# Mutating a minibinder against a DUF1963 protein

The surface this binder covers is a patchwork of loops, strands and a little helix, where aromatic side chains lie among charged groups and exposed backbone. It belongs to a DUF1963 domain-containing protein from Pseudomonadota, and the 81-residue minibinder meets it mainly with helices 1 and 3. None of these binders has been made or assayed, so all structures and binding effects are predictions.

Target: MHAYDIELLKYSTPAAGEALQGWCFGLPPGITPEQWPLDPDTGYPLMHGFTLRLPEDYRVHGPEIVALSFFSLSPDQNDGGPNSVDGIAEQVVSPGEQPPADPNLLPFWQAGRSSHPRLHRMEDILGGAYAVILLTEAEFNGAACQPPQLPTGNPLLAQTAPPQWLASGSASTFDTTLKEGDYLFGLFGGIPQPGLQTRYLLRWTPRASDPNAGVQPDEYGGTEYQSFYYWENDDIHRDNYREHAWSQGHQPNHIGGTMRPVQGMPDVSAYYIGFEEYLGGYNFGSGNAQLDFRDMKIDWAC

Starting binder: SADPALGHLLDRIFKKAKEEGGVLSEEQVQEVVDAVLEVERDPDYPFSEASVRLMFKSLIARHGLEPGNLDRLMDELRARR

All mutations are in the binder. Each mutant is built on the running best, initially the starting binder, and compared with it.

## H8->E, D11->E and R12->E

In helix 1, H8 nestles against target Y229, W231 and Y241 and hydrogen-bonds to the backbone of P261, V262 and Q263. D11 bonds to the target's G264 backbone, and R12 rests on its I236.

The mutant underperforms in silico and is dropped. E8 reaches only target I236, E11 grazes the surface, and E12 has no lasting partner. Losing the histidine's network is a plausible cause, though the three mutations cannot be separated.

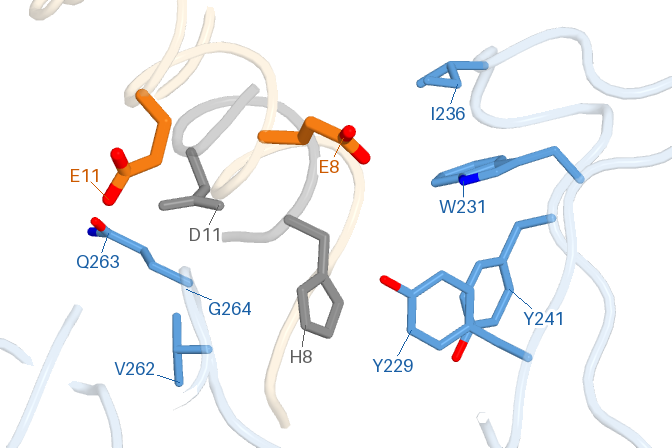
H8->E and D11->E near target Y229, W231, Y241 and Q263, with old side chains gray, new ones orange and target residues blue. These views use one predicted model apiece and draw its polar contacts as dashes; some don't hold up in repeat predictions, and the text doesn't count them.

## E26->D

E26, in helix 2, makes no consistent contact with the target. The predicted effect is neutral, and glutamate stays. D26 is equally uninvolved, which probably explains the result.

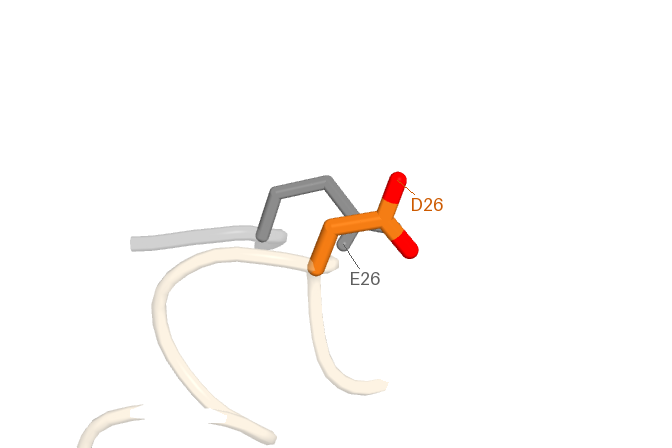
E26->D, with no target residue near enough to draw.

## E38->H

E38, in helix 2, lies near a like charge, target D239. This mutant ranks about level and is not kept. H38 removes the charge pairing and leans on target R238, so any repulsion was perhaps minor.

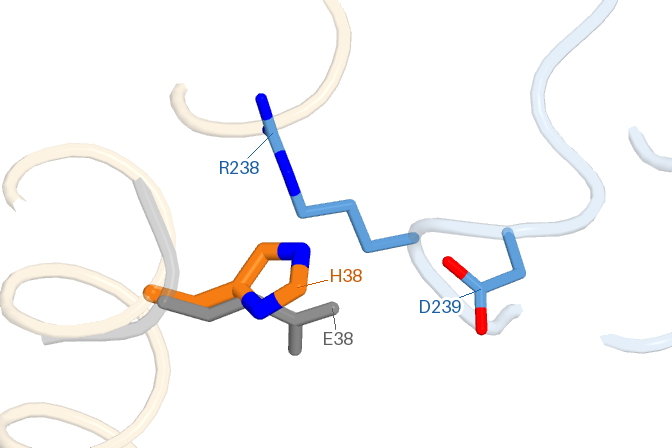
E38->H beside target R238 and D239.

## P4->F

P4, in helix 1, only brushes target Y241, E243 and V262.

The predicted effect is strongly positive, and the mutant becomes the running best. F4 settles against target F228, Y241, R260, P261 and V262. Its broad ring probably buries hydrophobic surface that proline cannot reach.

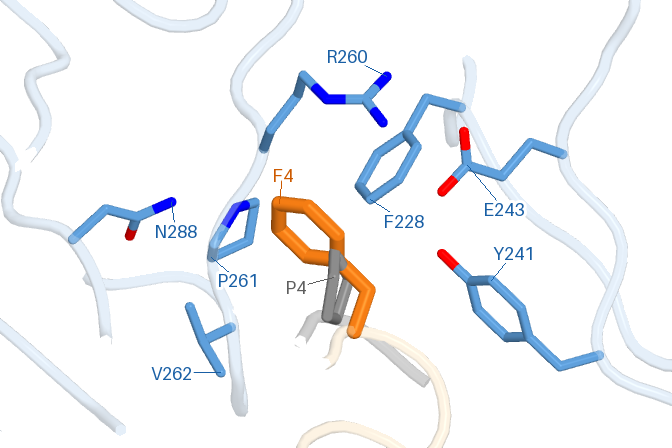
P4->F among target F228, Y241, R260, P261 and V262.

## G7->I

G7, in helix 1, lightly touches target V262 and Q263. The mutant ranks far lower and is discarded. No reliable bound arrangement emerges, so new contacts cannot be read. The helix may pass too close to the target here to fit a branched side chain.

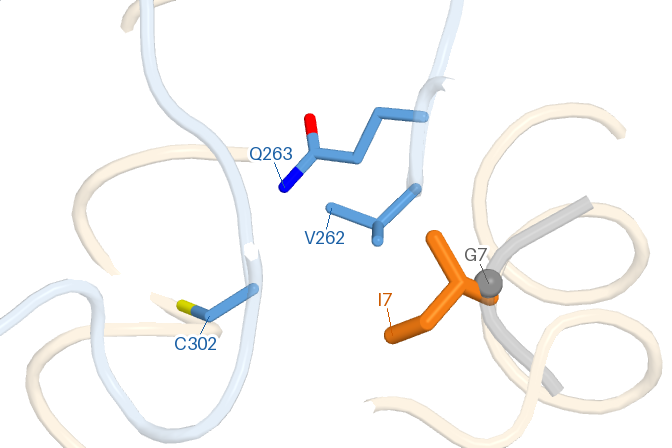
G7->I near target V262 and Q263.

## K15->R

In the running best, K15 of helix 1 hydrogen-bonds to target Y220. The ranking hardly moves, and lysine stays. R15 keeps the bond and also lies against the tyrosine, suggesting that either long, basic side chain serves.

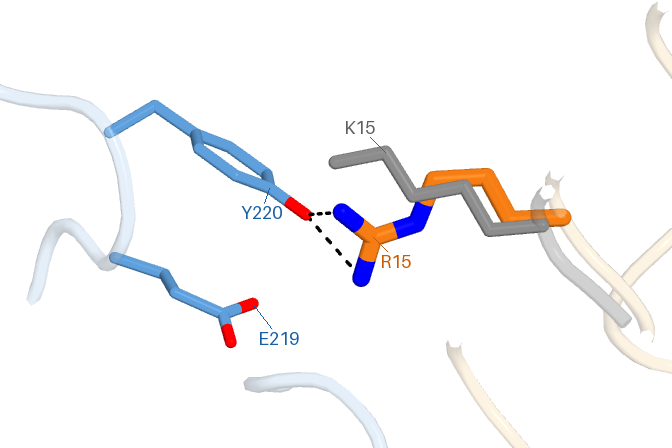
K15->R beside target E219 and Y220.

## A5->L

A5, in helix 1, sits against target Y241. With leucine the design underperforms in silico, so alanine is retained.

L5 touches target W231, R238 and Y241, but binder D3 loses its salt bridge to R238, and binder F4 its contact with Y241. The added bulk seems to displace useful neighbors.

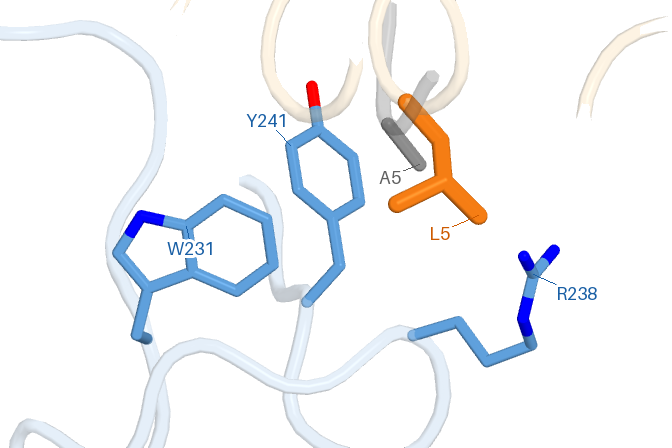
A5->L among target W231, R238 and Y241.

## S58->Y

S58, in helix 3, contacts target W300. The predicted effect is negative, and the mutation is set aside.

Y58 spreads across target I125, L126, W300 and A301, hydrogen-bonding to D299 and the W300 backbone. Meanwhile, binder R62 loses its own bond to that backbone, and binder H8 leaves target Y241. The ring may disturb more than it adds.

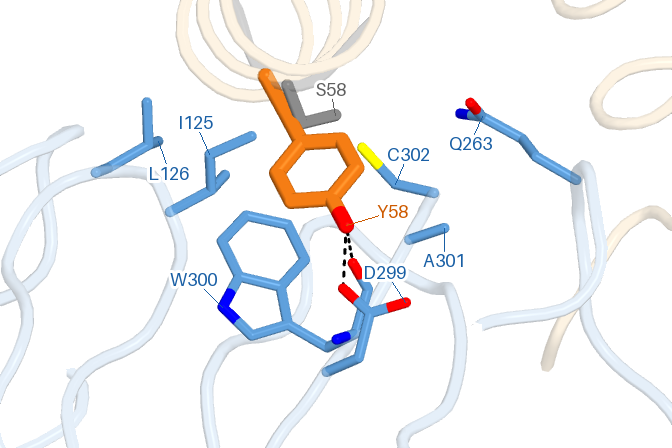
S58->Y near target I125, L126, D299 and W300.

## A2->P, L9->E and R62->Q

A2, in the opening loop, touches target V262 and G287 and shares a backbone hydrogen bond with S286. L9, in helix 1, skims target W231, I236 and R238. R62, in helix 3, forms a salt bridge with target D299 and hydrogen-bonds to Q263 and the W300 backbone.

This combination ranks much lower and is dropped. E9 gains a salt bridge to target R238, but P2 disengages and Q62 keeps only glancing contacts. Proline lacks a backbone NH and glutamine a charge, so either could contribute.

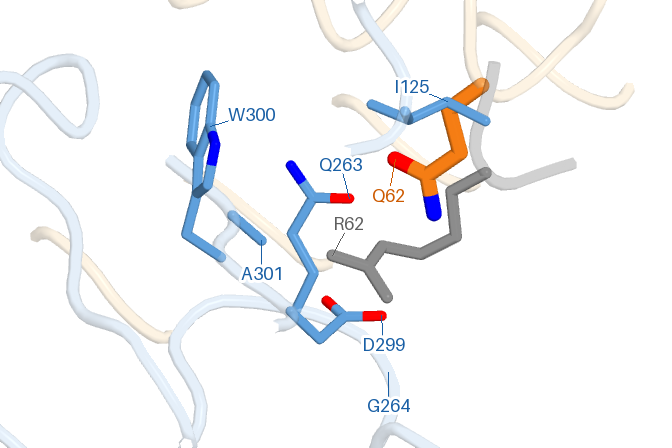
R62->Q near target Q263, D299 and W300.

## A5->G, L54->P and M55->V

A5 rests on target Y241, while in helix 3, L54 meets target W300 and M55 meets C302.

The mutant underperforms badly in silico and is not kept. G5 has only faint contacts, P54 trades the tryptophan for target D79 and G80, and V55 touches target G285 and C302. Glycine and proline both tend to destabilize helices, a possible explanation that no single mutation tests here.

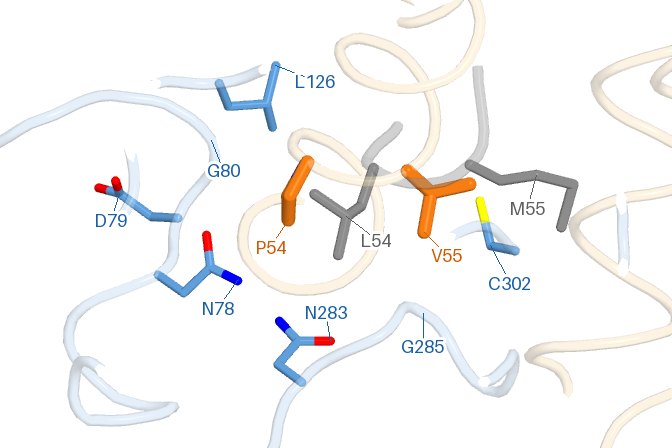
L54->P and M55->V near target D79, G80, G285 and C302.

## S51->L

S51, in helix 3, has no persistent target partner. The mutant outperforms the running best in silico and replaces it.

L51 only grazes target G285 and S286, and binder L54 gains target C302, while binder A2, F4 and S58 lose some packing. These shifts do not clearly explain the gain, though leucine's preference for helices may help.

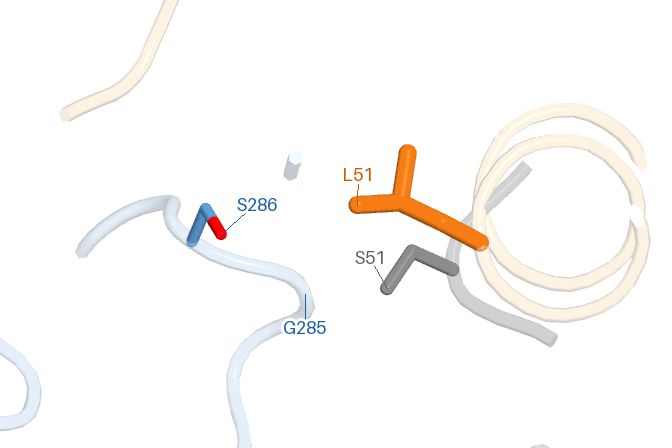
S51->L beside target G285 and S286.

## L54->V, L59->T and R62->M

Along helix 3, L54 covers target W300 and C302, and L59 meets Q263. R62 lies against target I125 and bonds to Q263, D299 and the W300 backbone.

The trio ranks lower and is discarded. V54 keeps only the tryptophan, T59 adds a hydrogen bond to target Q263, and M62 makes none of arginine's polar bonds. The lost salt bridge is one suspect, and reduced packing at position 54 is another.

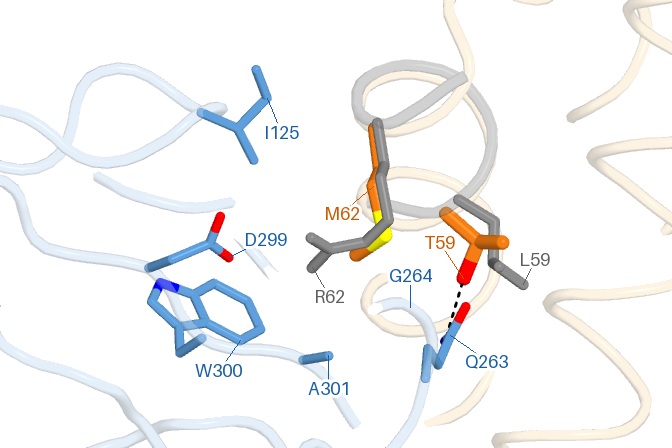
R62->M and L59->T near target Q263, D299 and W300.

## F4->M, L6->I and R62->K

F4 lies against target Y241, R260, P261 and V262, and its helix 1 neighbor L6 brushes target R238. R62 holds target I125, Q263, D299 and W300.

The predicted effect is strongly negative, so the running best stands. M4 reaches the same partners, I6 presses on target R238, and K62 keeps all but Q263. Binder A2 and H8 lose backbone hydrogen bonds to target S286 and V262, respectively. Flexible methionine or beta-branched isoleucine may seat helix 1 less well, but the contacts do not explain so large a drop.

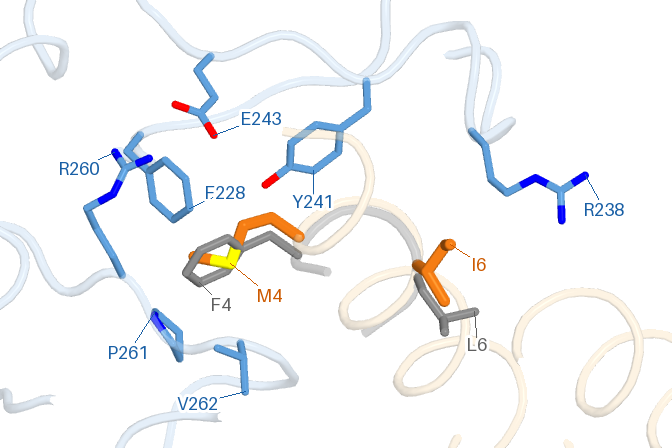
F4->M and L6->I near target R238, Y241, R260, P261 and V262.

## E66->D

E66 occupies a loop with no regular target contact. The predicted effect is negligible, and glutamate remains. D66 also finds no partner, as one might expect of a conservative change outside the interface.

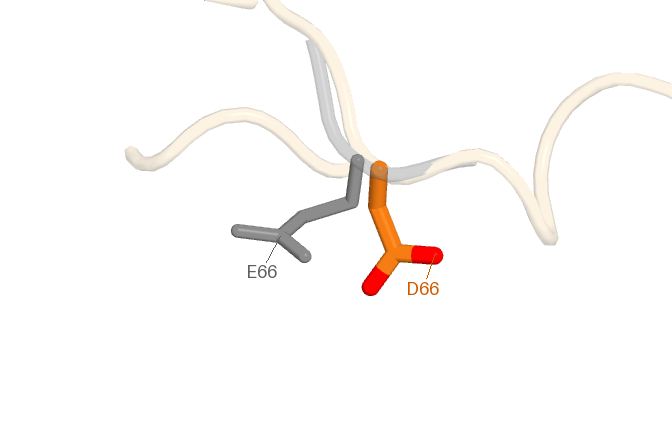
E66->D, with no target residue within drawing range.

## R12->H, S58->T and R62->K

R12 rests on target I236, and S58 now only skims target I125, L126, Q263 and C302. R62 still engages target I125, Q263, D299 and W300.

The mutant ranks higher and becomes the running best. H12 keeps target I236, and T58 fits against target L126 and W300. K62 gives up target Q263 but preserves the salt bridge and backbone bond. Threonine may fill space without tyrosine's crowding, although no mutation can be credited alone. The result also suggests that K62 was not the main problem alongside M4 and I6.

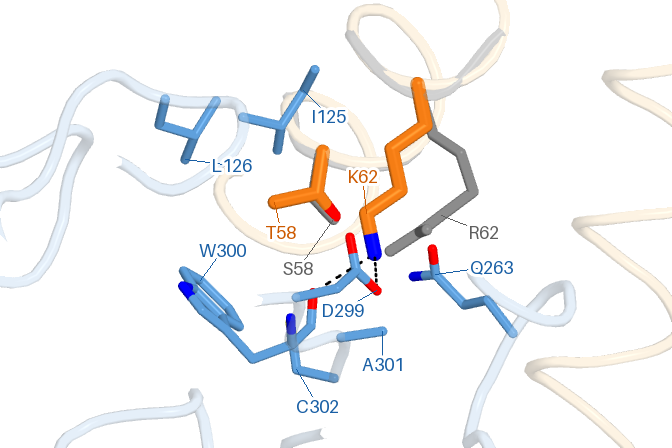
R62->K and S58->T near target I125, L126, D299 and W300.

## The resulting design

The best design overall carries P4->F, R12->H, S51->L, S58->T and R62->K. It ranks far higher than the starting binder, and its interface is predicted with confidence.

Final binder: SADFALGHLLDHIFKKAKEEGGVLSEEQVQEVVDAVLEVERDPDYPFSEALVRLMFKTLIAKHGLEPGNLDRLMDELRARR

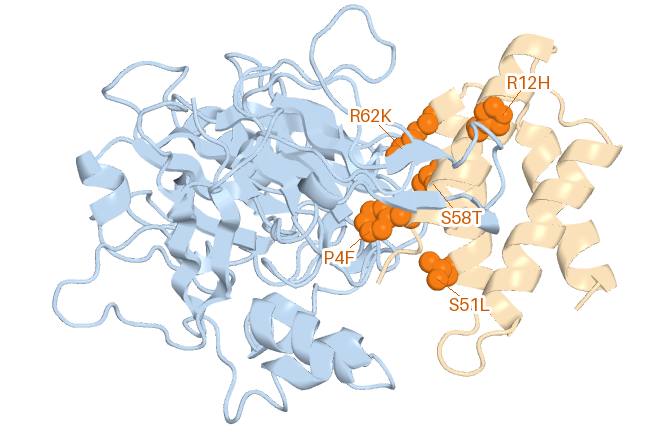
The whole final complex, with the target pale blue, the binder pale orange and side chains that differ from the start as orange spheres.

## What the predictions favor

On helix 1, the predictions favor phenylalanine at binder position 4, against target Y241 and R260 through V262, with small residues at 5 and 7. H8 appears central, joining the target's aromatic cluster to its exposed backbone, though it is only ever changed alongside other residues.

On helix 3, they favor leucine at 51 and hydrophobic side chains at 54 and 55, near target W300 and C302. Less certainly, because the evidence comes from combined mutations, they favor compact threonine at 58 and a positive charge at 62 facing target D299.

Avoid bulk at binder positions 5, 7 and 58, and be wary of glutamates at 8, 11 and 12 together, or of proline within helix 3. The swaps tried at 15, 26, 38 and 66 make little predicted difference.